On one strand of a beta/gamma crystallin 'Greek key' domain-containing protein from Polyangium jinanense sits an aspartate with plenty of company. Three side chains of our starting design, an 87-residue minibinder, gather around it. Every structure and binding effect here comes from computation, not measurement.

The target: MKAGWMGLVACSALGFAAQAQAQTCAYMFQGVNFGGEVLEVQDGDQVPAMGSWNNRVSSVKVAEKCELYVFDAVSYLGEDNRLGAPEIPDLGPWKNRISSYYCICSPGRARD

The starting binder: SLAELSEETRAELRRRLRERLAGIDSEDDNADFERIFEELAPGVAREAAAKLPGASDAEQFRYILESLSRKMRWELDFLRRLREQAQ

Folding the sequences together gives this model.
Amino acid sequence: MKAGWMGLVACSALGFAAQAQAQTCAYMFQGVNFGGEVLEVQDGDQVPAMGSWNNRVSSVKVAEKCELYVFDAVSYLGEDNRLGAPEIPDLGPWKNRISSYYCICSPGRARD
Amino acid sequence: SLAELSEETRAELRRRLRERLAGIDSEDDNADFERIFEELAPGVAREAAAKLPGASDAEQFRYILESLSRKMRWELDFLRRLREQAQ
Repeated sequence: MKAGWMGLVACSALGFAAQAQAQTCAYMFQGVNFGGEVLEVQDGDQVPAMGSWNNRVSSVKVAEKCELYVFDAVSYLGEDNRLGAPEIPDLGPWKNRISSYYCICSPGRARD
Repeated sequence: SLAELSEETRAELRRRLRERLAGIDSEDDNADFERIFEELAPGVAREAAAKLPGASDAEQFRYILESLSRKMRWELDFLRRLREQAQ
């Protein structure tokens, strides 16, 4: 039958250990200067609509060798921006405008 | 106005986009190109009309092409990298 995977699959030893550490791609913060609530963005995350975080991001940190692509409308529409600076304490014109995003890291090329 | 993208305009945009974008080599890349184009182009066309009131069709076309070129380059590259990570 449709047995859920929501059981403790982690107890099956090291099945996913080698691939369990998805790289952090960015952090999004509701306040400027990295204040307020934080959202961790993982490498490869694809978020066409932000839900409760829509228009609430005021600062970001972007991990080394990663790029955060942001859009001021859902589904990657509207104005767009590519953020790669490691710390952006105030998104300025982009403050409270992020409505969709994706983030990707290039560990092989970017780490060289 | 190009807000309601005609079939002719869609065809010309695809042609110009394929000239500008690199790495559309596999069946997966081509499928992604077509899907992303259809997901983005209508919205970008309406944005062009709204942001450039009174602009000629040529000016709107340039806006649409530049926006789609950037957005599609980013998303196609993202999806290619994502597939590589899954292997």

That aspartate is the target's D80. From the binder's third helix, R70 and K71 form salt bridges with it, and W74 rests against it. Farther along the helix, F78 lies across the target's G44, Q46, Y102 and I104. Each round makes one substitution in the baseline, the best design so far.

## Round 1: Q85K

Should the binder carry Q85K, its predicted affinity rises sharply. Near the end of helix 3, glutamine offers a hydrogen bond to the target's D43. Lysine makes that a salt bridge, lies against D43 and I104, and hydrogen bonds to the backbone of C105. A positive tip on a long hydrocarbon stem seems to suit this part acidic, part greasy corner. Q85K joins the baseline.

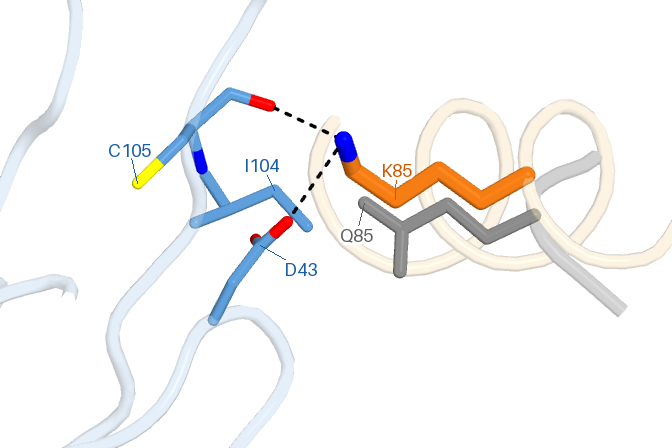
Q85K, with the old side chain in gray, the new one in orange, and target residues D43, I104 and C105 in blue. Each close-up shows one of several predicted models, with close polar atoms joined by dashes; the text follows the consensus of the predictions, so the two can differ.

## Round 2: E84Q

Swap in E84Q and the design is predicted to bind much like the baseline. Neither glutamate nor glutamine keeps steady contact with the target from this helix 3 position, so the charge probably matters little. E84 stays.

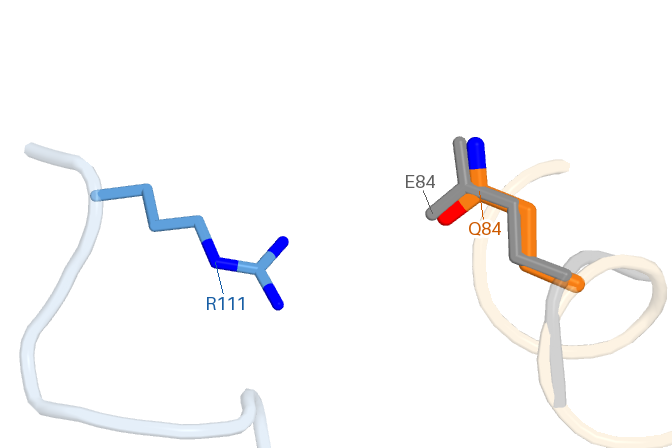
E84Q, shown with the target's R111.

## Round 3: E75A

Taken alone, E75A is expected to bind far less tightly than the baseline. The binder's E75, midway along the helix 3 interface, has a backbone hydrogen bond with the target's Y102. Alanine could in principle keep that bond, yet the variant cannot be placed reliably on the target. The contacts don't explain the loss, and the substitution is dropped.

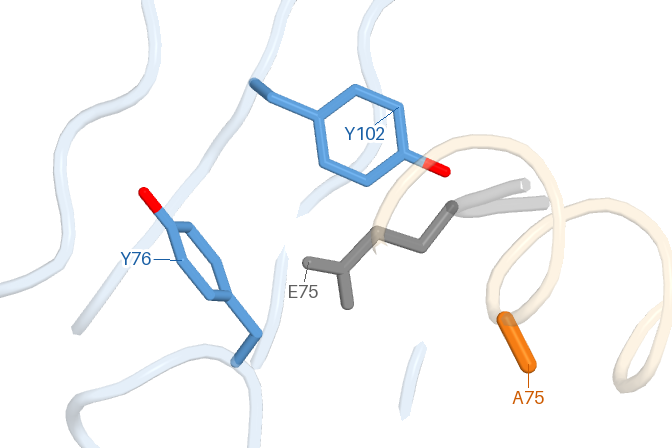
E75A, shown with the target's Y76 and Y102.

## Round 4: R81K

For the R81K variant, modelled binding persists essentially unchanged. In the baseline, R81 on helix 3 leans on the target's I104, forms a salt bridge with E67 and hydrogen bonds to S106. Lysine keeps only the I104 contact, suggesting that those polar links are dispensable when a long, positive side chain remains. The baseline keeps arginine.

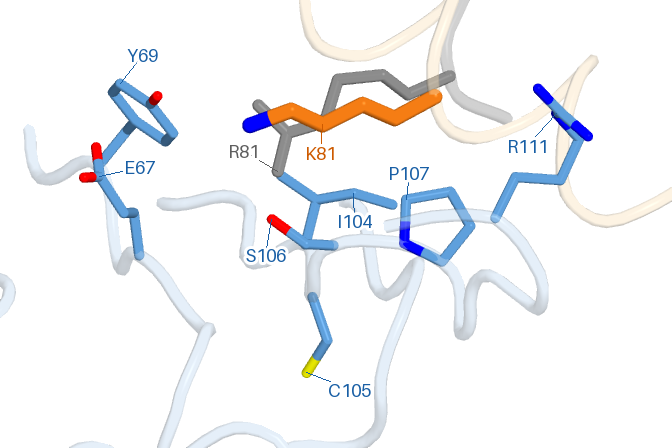
R81K among target residues including E67, I104 and S106.

## Round 5: S67K

With S67K in helix 3, the binder's computed affinity falls. Serine only grazes the target's D80, while lysine reaches E79 for a salt bridge and the G78 backbone for a hydrogen bond.

The neighbors shift too. The binder's K71 leaves the target's F71 and bonds to the backbone of target Y76, while the binder's W74 picks up contact with F71. That rearrangement may cost more than the new bonds return, and S67 stays.

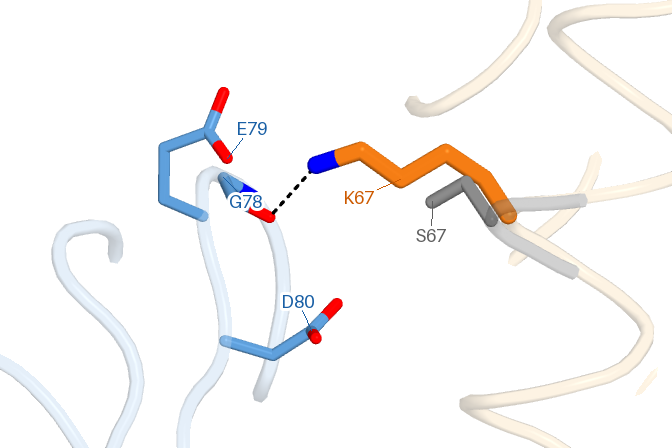
S67K beside the target's G78, E79 and D80.

## Round 6: R70M

Put in R70M and the design ends up a much weaker predicted binder. Arginine both presses against the target's D80 and pairs with its charge. Methionine is long but neutral, and no dependable bound arrangement emerges for it. Losing arginine's charged, hydrogen-bonding head is a plausible cause. R70 stays.

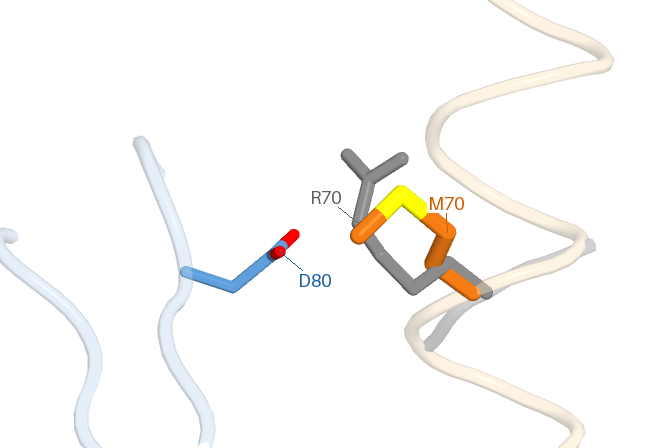
R70M with the target's D80, the variant overlaid on the earlier design's pose.

## Round 7: L79M

On its own, L79M is expected to bind about as tightly as the baseline. Leucine and methionine both just brush the target's Q46 from helix 3, so this looks like an even trade at the margin of the interface. L79 remains.

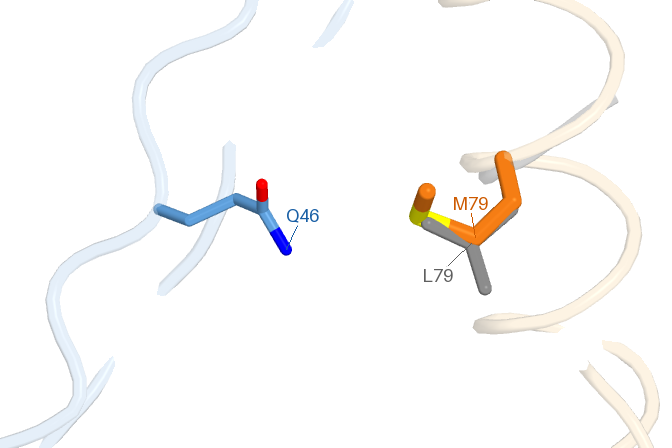
L79M near the target's Q46.

## Round 8: F78Y

For the F78Y variant, predicted binding deteriorates badly. Tyrosine keeps phenylalanine's contacts with the target's G44, Q46, Y102 and I104, and even adds a hydrogen bond to the G44 backbone. Elsewhere, the binder's L40 loses touch with the target's L77.

Perhaps the hydroxyl is costly to pull out of water, or making room for it nudges the whole binder. The contacts alone don't account for so large a drop. F78 stays.

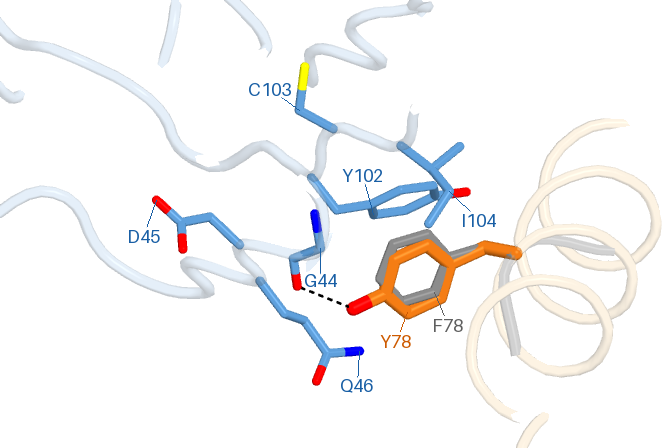
F78Y among target residues including G44, Q46, Y102 and I104.

## Round 9: F78L

Should the binder carry F78L, its modelled affinity declines. Leucine still meets the target's Q46, Y102 and I104 but no longer reaches G44. The binder's L82 gains contact with I104, while its E75 loses the backbone bond with Y102 and its K85 stops nestling against D43. A smaller, branched side chain probably covers this patch less well than a flat ring. The baseline is unchanged.

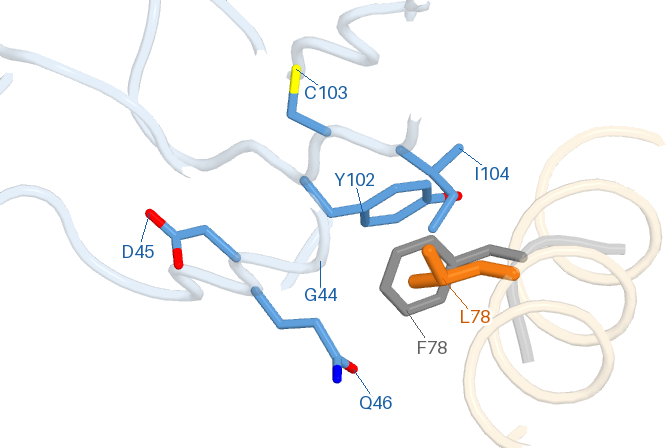
F78L with target residues including G44, Q46, Y102 and I104.

## Round 10: R81N

Swap in R81N and the prediction is a far weaker binder. Asparagine touches the target's I104 and P107 but gives up the links to E67 and S106. The binder's K85 also comes off I104, though its W74 gains the target's F71.

Lysine sheds the same polar links without apparent harm in round 4, so the likelier problem is lost length, lost positive charge, or both. R81 stays.

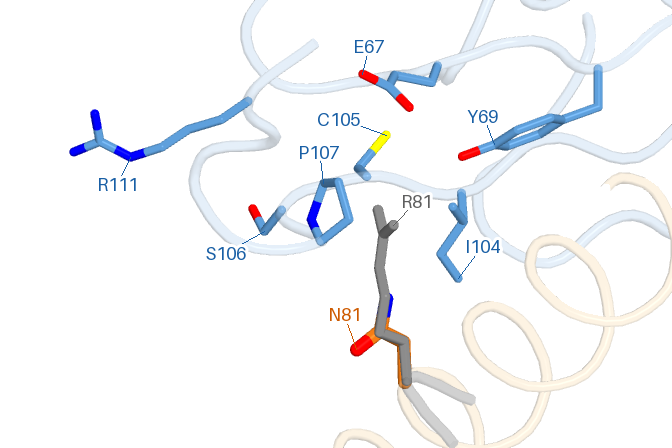
R81N among target residues including E67, I104, S106 and P107.

## Round 11: R70K

By itself, R70K is computed to bind much less tightly than the baseline. Like arginine, lysine sits against the target's D80 and forms a salt bridge. However, the shift from round 5 returns: the binder's K71 trades the target's F71 for the Y76 backbone, and the binder's W74 meets F71. Charge alone appears insufficient, and arginine's reach or broad head may hold the local geometry in place. R70 is retained.

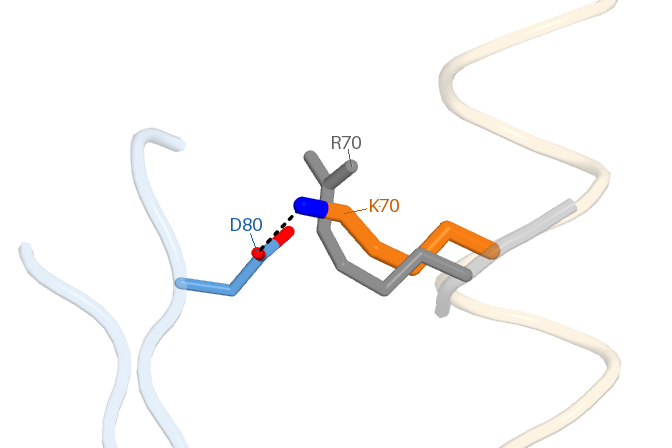
R70K beside the target's D80.

## Round 12: S67R

For the S67R variant, binding is predicted to worsen. Where serine hardly reaches the target, arginine forms salt bridges with E79 and D80, lies along E79 and hydrogen bonds to the G78 backbone. Once again the binder's K71 exchanges the target's F71 for the Y76 backbone. A long, positive residue here may disturb a patch that its neighbors already serve. Serine stays.

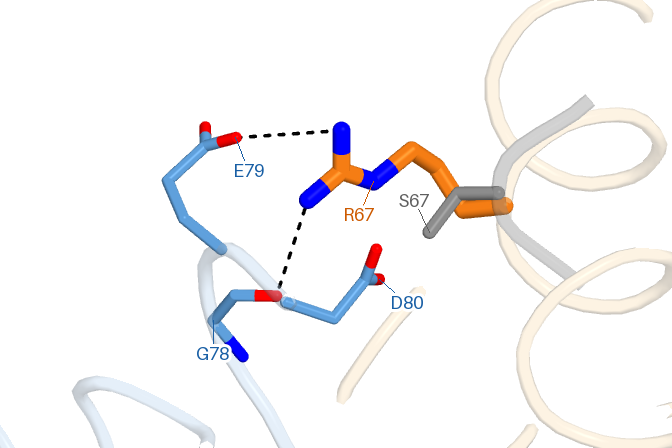
S67R with the target's G78, E79 and D80.

## Round 13: K71G

Give the binder K71G and its expected affinity plunges. This helix 3 lysine lies against the target's F71, L77 and D80, bonds to the G78 backbone and pairs with D80's charge. The glycine variant yields no trustworthy model of the complex, probably because it removes the whole side chain and may also loosen the helix. K71 stays.

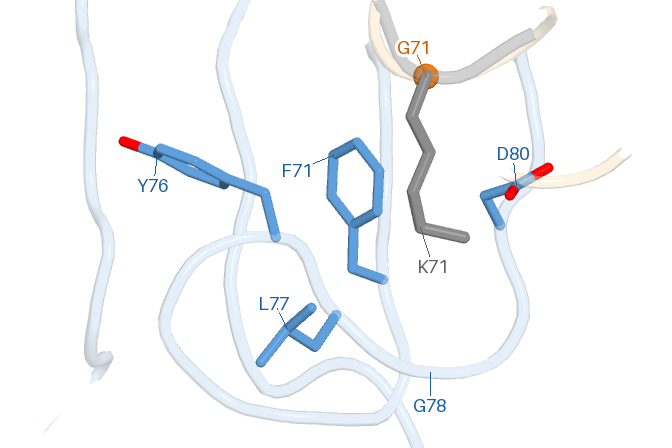
K71G overlaid on the earlier design's pose, with the target's F71, Y76, L77, G78 and D80.

## Round 14: E75R

Bring in E75R and the design ends up a stronger predicted binder. Arginine preserves the backbone hydrogen bond with the target's Y102, settles against that tyrosine and adds a hydrogen bond to Q46. These gains apparently outweigh the binder's L40 losing the target's L77. Together with round 3, this suggests that a long, polar side chain suits the position. E75R joins Q85K in the baseline.

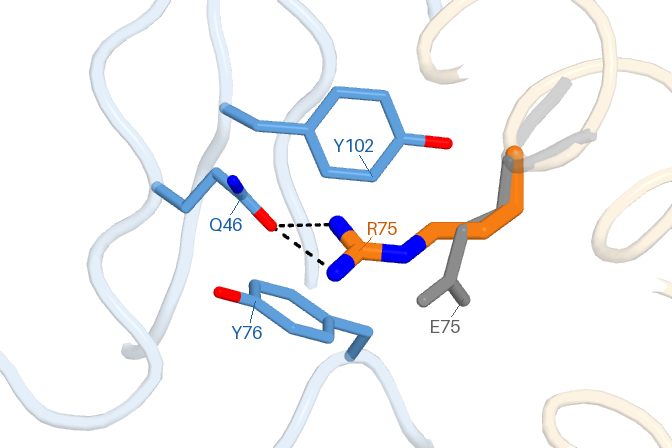
E75R with the target's Q46, Y76 and Y102.

## Round 15: E39L

Taken alone, E39L is predicted to bind about as well as the new baseline. Neither residue holds a lasting target contact from this spot on helix 2. The neighboring L40 regains the target's L77, to no clear benefit, so E39 remains.

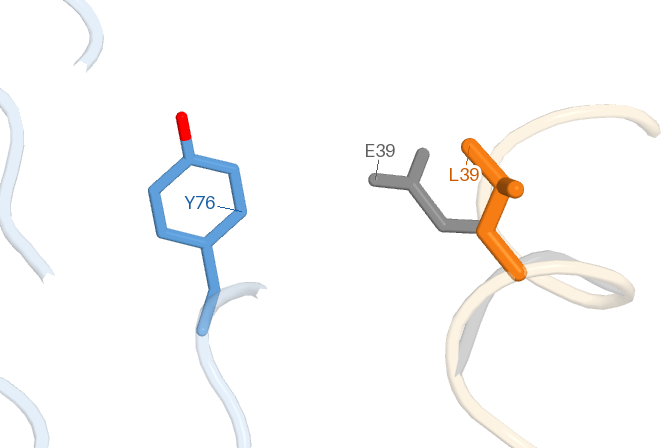
E39L, shown with the target's Y76.

## Round 16: L82Y

For the L82Y variant, computed binding holds roughly steady. Leucine, late in helix 3, skims the target's G44, Q46 and I104, whereas tyrosine rests on G44. The position seems to tolerate either, and L82 stays.

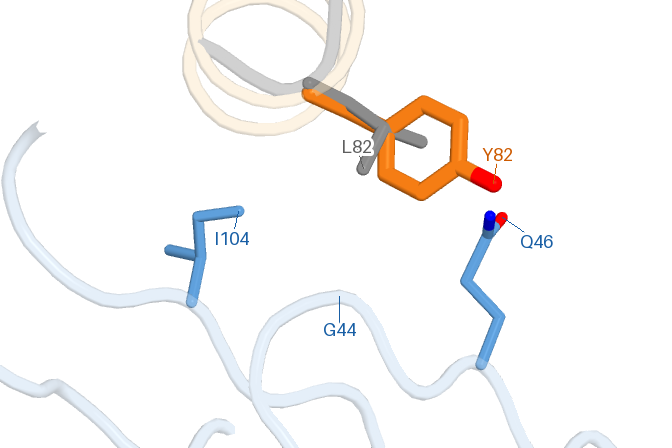
L82Y near the target's G44, Q46 and I104.

## What this target wants

The best design overall is Q85K+E75R, predicted to bind far better than the start.

Its sequence: SLAELSEETRAELRRRLRERLAGIDSEDDNADFERIFEELAPGVAREAAAKLPGASDAEQFRYILESLSRKMRWRLDFLRRLREKAQ

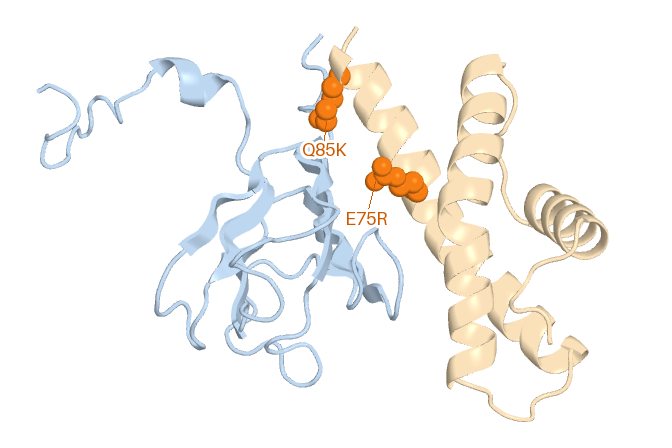
The whole final complex, with the target in pale blue, the binder in pale orange and the Q85K+E75R side chains as orange spheres.

The predictions favor a helix that presents long, positive side chains around an aromatic center. On the binder, that means arginine at 70 and lysine at 71 to meet the target's D80. W74, never varied here, covers the target's Y69 and D80 through R82, and phenylalanine at 78 fits the patch around Y102 and I104. Arginine is favored at binder position 75, arginine or lysine at 81, and lysine at 85, opposite the target's D43. From helix 2, the untested L40, E47 and K51 hold the target loop containing Y76, G78 and E79.

The predictions disfavor shortening binder positions 71, 75 or 81, putting lysine or arginine at 67, and replacing R70 or F78, even with their close relatives lysine and tyrosine. The substitutions tried at 39, 79, 82 and 84 make little difference. An extra hydrogen bond or salt bridge seems to help modelled binding only when it fits with the contacts already in place.